# Nanobody edits against a Streptomyces OmpA-like domain

The target was an OmpA-like domain-containing protein from Streptomyces, possibly a single domain of it. Its site was mostly helical, formed by two stretches far apart in sequence.

Target sequence: MAKTLSDLPIDGFVAQEVAFSQLFGRLSANAKNIIREVVIEPAVNAEHFPSNNQFCQITILGHSDRVDTAGLSAEQRRAQELDASDKRASNAGVWVFDQITAALTAAGVTPPASVRDAQRFDIFTKPCGAADLVHVVPSSEVQRTRNRRVHFVVSTFAP

Starting nanobody (VHH): EVQLLESGGGEVQPGGSLRLSCAASGFTIEDDYTSWYRQAPGKQREWVSVIWPSGSTYYAESVKGRFTISRDNAKNTLYLQMSSLRAEDTAVYYCAKAGRIGGEYELYWGQGTLVTVKP

Co-folded model of the target and the binder:
Amino acid sequence: MAKTLSDLPIDGFVAQEVAFSQLFGRLSANAKNIIREVVIEPAVNAEHFPSNNQFCQITILGHSDRVDTAGLSAEQRRAQELDASDKRASNAGVWVFDQITAALTAAGVTPPASVRDAQRFDIFTKPCGAADLVHVVPSSEVQRTRNRRVHFVVSTFAP
Amino acid sequence: EVQLLESGGGEVQPGGSLRLSCAASGFTIEDDYTSWYRQAPGKQREWVSVIWPSGSTYYAESVKGRFTISRDNAKNTLYLQMSSLRAEDTAVYYCAKAGRIGGEYELYWGQGTLVTVKP
Repeated sequence: MAKTLSDLPIDGFVAQEVAFSQLFGRLSANAKNIIREVVIEPAVNAEHFPSNNQFCQITILGHSDRVDTAGLSAEQRRAQELDASDKRASNAGVWVFDQITAALTAAGVTPPASVRDAQRFDIFTKPCGAADLVHVVPSSEVQRTRNRRVHFVVSTFAP
Repeated sequence: EVQLLESGGGEVQPGGSLRLSCAASGFTIEDDYTSWYRQAPGKQREWVSVIWPSGSTYYAESVKGRFTISRDNAKNTLYLQMSSLRAEDTAVYYCAKAGRIGGEYELYWGQGTLVTVKP
């Protein structure tokens, strides 16, 4: 039995952007293919080739930039950070399932109707808010786009 | 408008080779999950091969080692190189892409190209 673990951070959301499909569309061809190889293909292979006896866990951590708007309480800032990170993680999860569905369909396999119905993969999302900033005190929009990101943590294993 | 146009079919002797082409328009083949299917007389359409945007390729067991799927991204064209052809490979060959129709992925199909392997 082989076990793999990949941690793939994807940053570059513009301000107030939460749709992973919009960010993905701006990525280079190489970055797009790395995401497909690391995140999509392991889940498709686990589901399409069950004789390999593999499961694929996909965990998506959502991250926000720091909310530093004047006049907001700490609680209000934390809530906005969590909301942005939650939307980034959940939208990325929907995008990942959509891509797995497309790949299975192209390969002649009826895809599961939902993640819950998948036999050999799952997708878990977690909002992290601004708990793990790349730039703790961002001084430019570039630094802020590095904070606005998702992490794909993908593991394959035999159950 | 998504269009897929197969060509390259014909008659061939057992053990022979053919290369099928599928010219695609209305989408970028490099960004999509594209595949070959075939339908023998009186049978259901069956999956033959798929190439993923990453370039990874997969094959039905019945054709593995004999057929090769490939693409030319500059020409937006999918290929199926068939070798060591057998009588049971006689079928109409279709290229296909997955795409959304309504809320679910379904396949867009070409018109097909006939491959006949003489008995």

One target stretch, Asn33 to Phe49, mixed charged and nonpolar side chains, while the other, Asp98 to Gly108, was rich in alanine. Numbering is sequential along each chain, with no antibody scheme. All structures and binding effects described here were computed, not measured in a laboratory.

## Tyr33→Arg/Trp52→His/Leu107→Asp

Predicted affinity fell sharply against the starting nanobody, the first reference. Binder Tyr33 had rested on target Ala102 and Ala103, Trp52 on target Glu41 and Val44, and Leu107 on target Thr105. The candidate could not be placed reliably, perhaps because polar and charged groups suited these packing roles poorly.

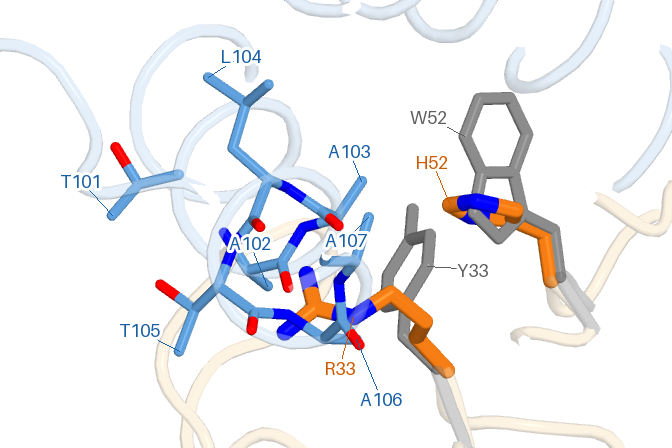
Tyr33→Arg/Trp52→His laid onto the reference pose near target Ala102 and Ala103, with old side chains gray, new ones orange and target residues blue. These views use one predicted model apiece and draw its polar contacts as dashes; only those that persist from model to model count as bonds in the text.

## Trp52→Leu/Glu106→Tyr

This pair had much lower predicted affinity and no dependable pose. Binder Glu106 had only grazed target Thr105, so the likelier cause was losing the broad CDR2 ring over target Glu41 and Val44.

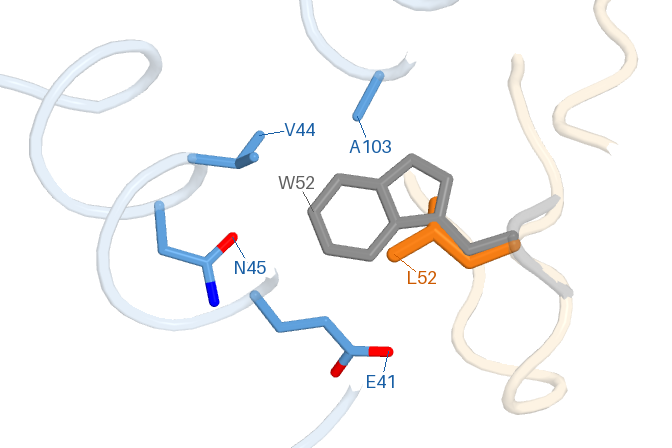
Trp52→Leu overlaid on the reference pose beside target Glu41 and Val44.

## Pro53→Tyr/Ser54→Tyr

With two new tyrosines in CDR2, predicted affinity fell steeply. Binder Pro53 had touched target Arg36, while Ser54 had met target Glu37 and hydrogen-bonded to Glu41. The new binding mode was uncertain, and the rings may have crowded this spot.

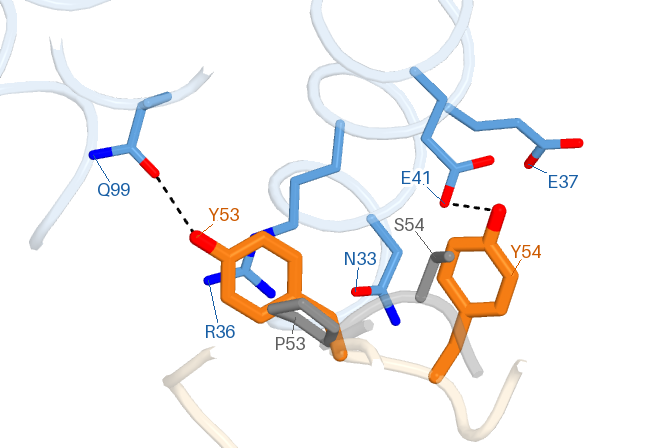
Pro53→Tyr/Ser54→Tyr with target Arg36, Glu37 and Glu41.

## Tyr105→Leu/Leu107→Asn

Predicted affinity was far lower after these CDR3 edits. Binder Tyr105 had hydrogen-bonded to target Asp98 and lain across target Thr101, Ala102 and Thr105, the last also touched by binder Leu107. No reliable complex emerged, plausibly because leucine offered neither the hydroxyl nor the flat surface.

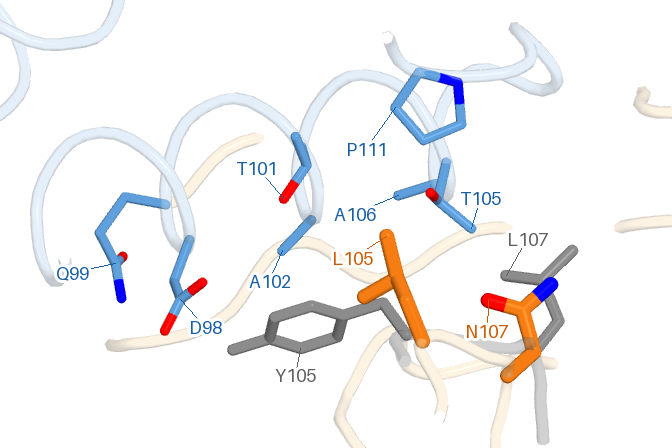
Tyr105→Leu/Leu107→Asn with target Asp98, Thr101, Ala102 and Thr105.

## Tyr58→Leu/Glu106→Thr

Predicted affinity rose, and this candidate became the reference. Binder Leu58 kept the tyrosine's contact with target Phe49 but gave up its packing and hydrogen bond with target Asn45, suggesting these were dispensable. Binder Thr106, like the glutamate, only brushed target Thr105, and binder Ser54 gained contact with target Asn33. The contacts did not clearly explain the gain, and neither edit was tested alone.

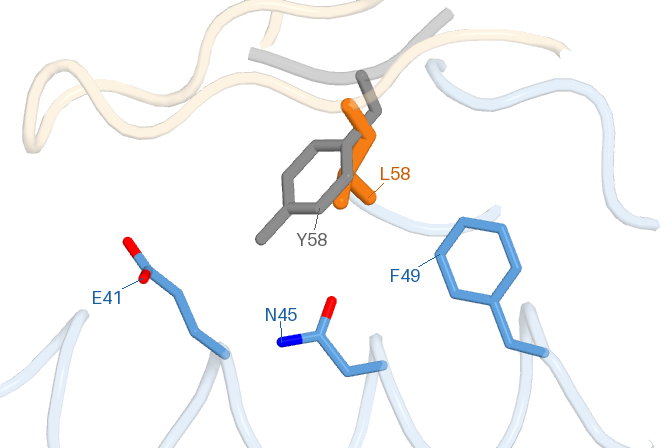
Tyr58→Leu beside target Asn45 and Phe49.

## Tyr33→Phe/Leu58→Thr

The candidate's predicted affinity was lower than the new reference's. Binder Phe33 still covered target Ala102 and Ala103 but lacked the hydrogen bond that Tyr33 made to target Gln99 in the reference. Binder Thr58 still met target Phe49. Elsewhere, binder Trp52 gained target Ile40 and binder Trp47 lost target Gly108. Either the missing tyrosine hydroxyl or threonine's smaller nonpolar surface could have been responsible.

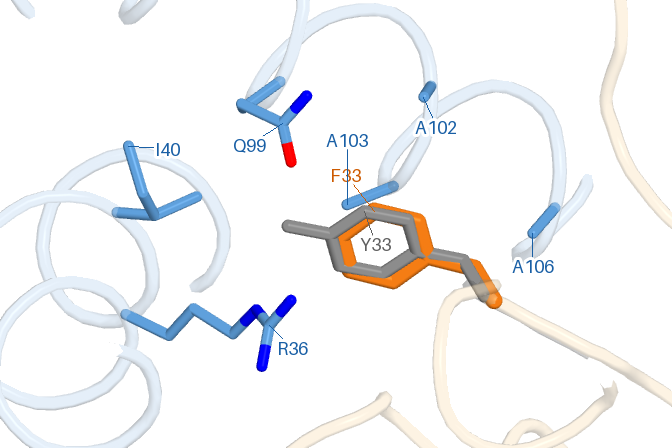
Tyr33→Phe with target Gln99, Ala102 and Ala103.

## Trp52→Lys/Ser54→Lys

Two lysines brought a large fall in predicted affinity, and the pose was unresolved. Although target Glu37 and Glu41 lay nearby, opposite charge apparently could not replace the packing of binder Trp52 and the hydrogen bond of binder Ser54.

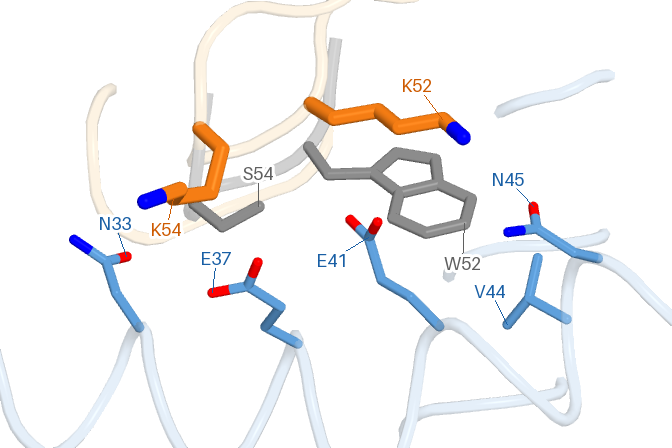
Trp52→Lys/Ser54→Lys near target Glu37, Glu41 and Val44.

## Thr34→Val/Trp52→Phe/Ile101→Glu

Predicted affinity was much higher, and all three edits passed into the reference. Binder Phe52 lay against target Glu41 and Val44 as tryptophan had, while binder positions 34 and 101 made no steady target contact before or after. The smaller ring may have fitted better, or the other edits may have settled their loops. The contacts could not distinguish these possibilities.

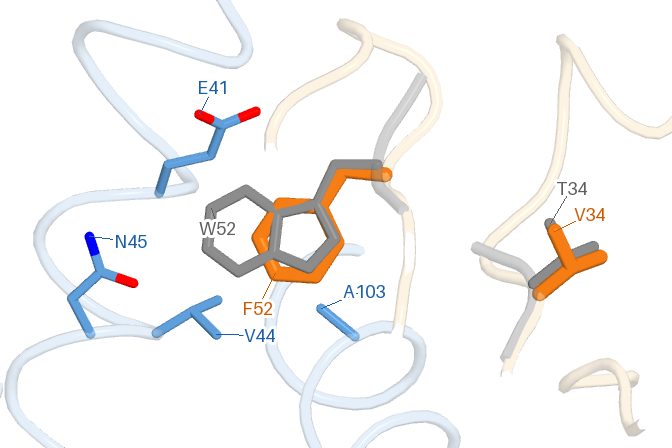
Thr34→Val/Trp52→Phe with target Glu41, Val44 and Ala103.

## Phe52→Arg/Ala98→Ile

Against the updated reference, predicted affinity fell heavily, with no trustworthy pose. Binder Ala98 had sat against target Ala102 and Ala106, where isoleucine may not have fitted, and arginine replaced the nonpolar ring beside target Val44 with a flexible, charged chain.

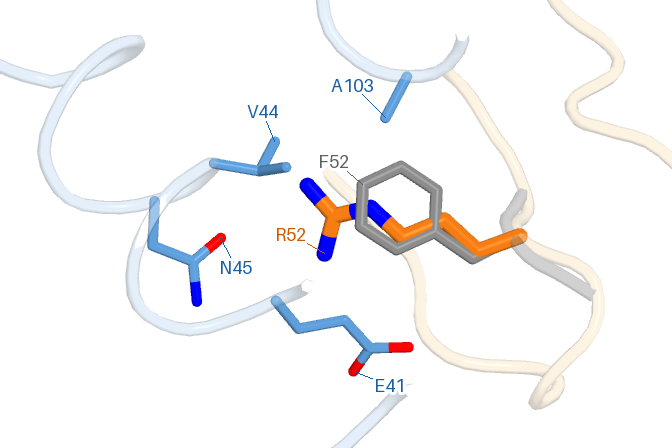
Phe52→Arg superimposed on the reference pose near target Glu41 and Val44.

## Phe52→Leu/Thr106→Gly

Here predicted affinity was far lower, and the binder's placement was uncertain. Leucine removed the ring over target Glu41 and Val44. Binder Thr106 had hardly touched the target, though glycine could have loosened CDR3.

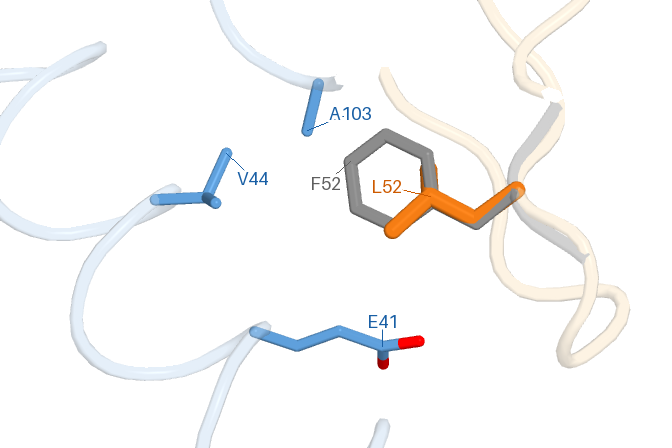
Phe52→Leu laid onto the reference pose by target Glu41, Val44 and Ala103.

## Phe52→Leu/Gly99→Asn

Predicted affinity again fell sharply. This time the modelled complex showed binder Leu52 touching target Glu41 but no longer Val44. Binder Ser54 lost target Asn33, and binder Ala98 lost target Ala106. Binder position 99 had no steady contact either way. Leu52 had now appeared in three poor candidates with different partners, which implicated it without isolating it.

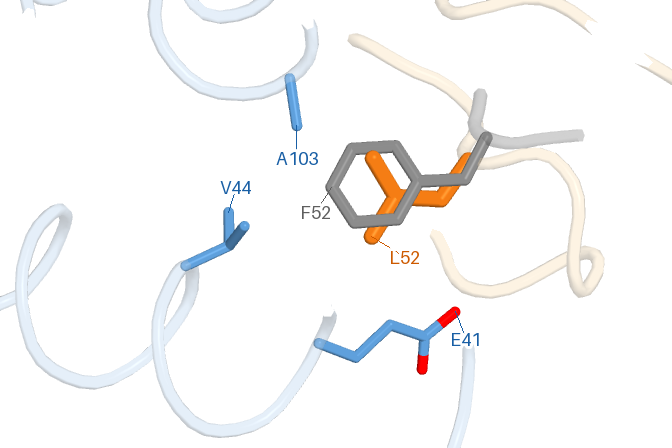
Phe52→Leu with target Glu41, Val44 and Ala103.

## Ser35→Gln/Pro53→Gln

The two glutamines gave much lower predicted affinity and no convincing complex. Binder Ser35 had hydrogen-bonded to the backbone of target Ala106, a gap glutamine was probably too long for. Replacing binder Pro53, next to target Arg36, may also have relaxed CDR2.

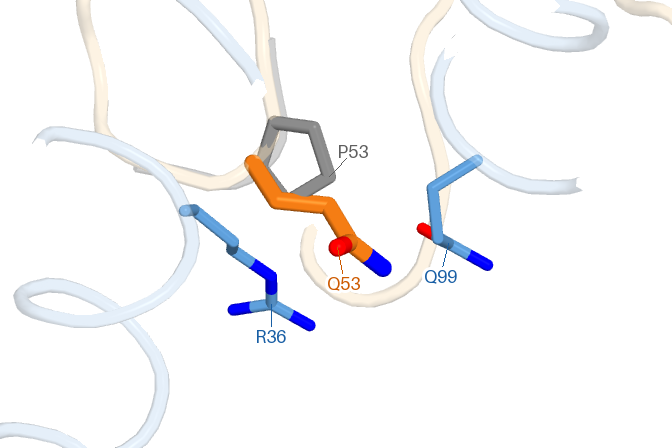
Pro53→Gln overlaid on the reference pose near target Arg36 and Gln99.

## Phe52→Val/Tyr105→Asp

A steep fall in predicted affinity followed these edits, and no pose was credible. The binder lost one ring against target Val44 and another against target Ala102, and the new aspartate may have been repelled by target Asp98.

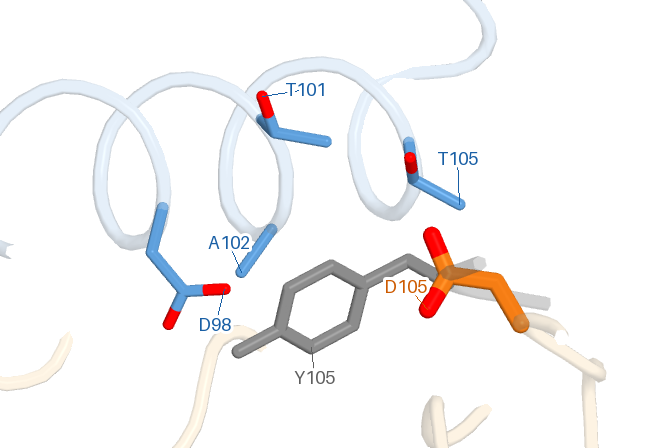
Tyr105→Asp set onto the reference pose by target Asp98, Thr101 and Ala102.

## Val50→Ala/Phe52→Asn/Leu58→Gly

Shrinking three CDR2 side chains left predicted affinity far lower. Binder Val50 had covered target Ala106 and Ala107, Phe52 had met target Glu41 and Val44, and Leu58 had reached target Phe49. The candidate found no secure placement, probably because so much nonpolar surface was gone.

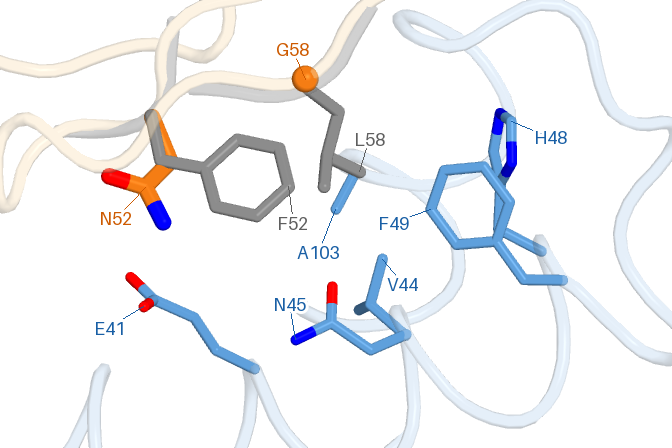
Phe52→Asn/Leu58→Gly laid onto the reference pose near target Val44 and Phe49.

## Tyr33→Leu/Val50→Phe/Tyr105→Gln

Predicted affinity fell by a wide margin. Binder Gln105 hydrogen-bonded to target Asp98 and Thr101 but packed less widely than tyrosine, and binder Phe50 added contact with target Ala103. Binder Leu33 lost the bond to target Gln99, and binder Ala98 parted from target Ala106. The new contacts apparently did not make up for the two tyrosines, or the bulk at position 50 disturbed the fit.

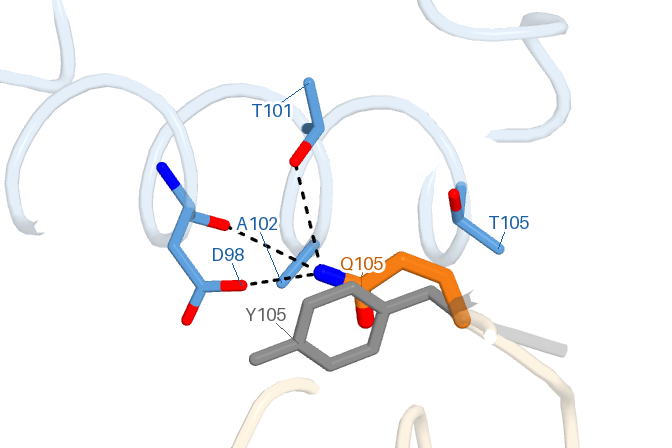
Tyr105→Gln with target Asp98, Thr101, Ala102 and Thr105.

## Pro53→Asp/Tyr105→Arg

This charged pair had much lower predicted affinity. Salt bridges formed from binder Asp53 to target Arg36 and from binder Arg105 to target Asp98, but Asp53 also sat near the like charge of target Glu41. Binder Tyr37 and Ala98 lost their contacts with target Ala106, as did binder Ser54 with target Asn33. Repulsion and a shifted fit may have outweighed the bridges.

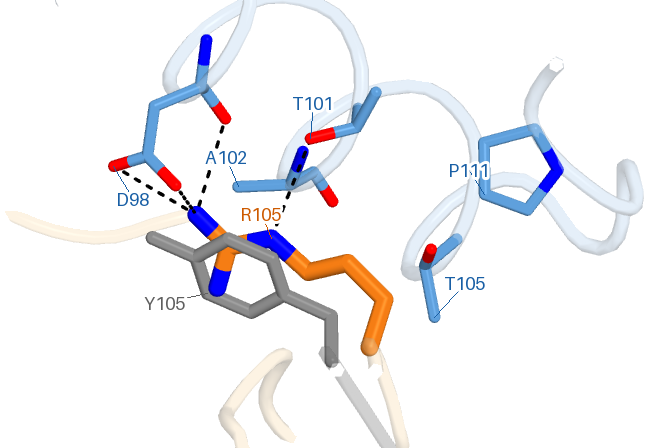
Tyr105→Arg with target Asp98, Thr101 and Pro111.

## The final design and what the target wanted

The best design carried Thr34→Val/Trp52→Phe/Tyr58→Leu/Ile101→Glu/Glu106→Thr. It had a confidently modelled interface and far higher predicted affinity than the start.

Final sequence: EVQLLESGGGEVQPGGSLRLSCAASGFTIEDDYVSWYRQAPGKQREWVSVIFPSGSTLYAESVKGRFTISRDNAKNTLYLQMSSLRAEDTAVYYCAKAGREGGEYTLYWGQGTLVTVKP

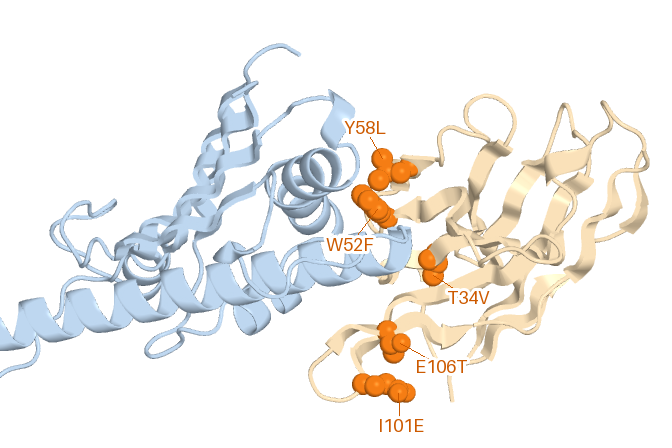
The whole final complex, with the target pale blue, the binder pale orange and side chains that differ from the start as orange spheres.

The predictions favored three aromatic binder residues: Phe52 against target Glu41 and Val44, Tyr33 over target Ala102 and Ala103 with a hydrogen bond to Gln99, and Tyr105 along the same helix with one to target Asp98. Medium nonpolar side chains filled in around them, with binder Val50 on target Ala106 and Ala107, Leu58 on target Phe49, and Leu107 on target Thr105. Small residues were favored at binder Ser35, Pro53, Ser54 and Ala98. Binder Tyr37, Trp47, Ser56 and Arg100 also made contacts but were never varied.

Because edits always came in groups, these preferences remained inferences. The predictions argued against aliphatic or polar replacements for the three rings, extra bulk at the small positions, and trading close packing for charge, even where a salt bridge could form.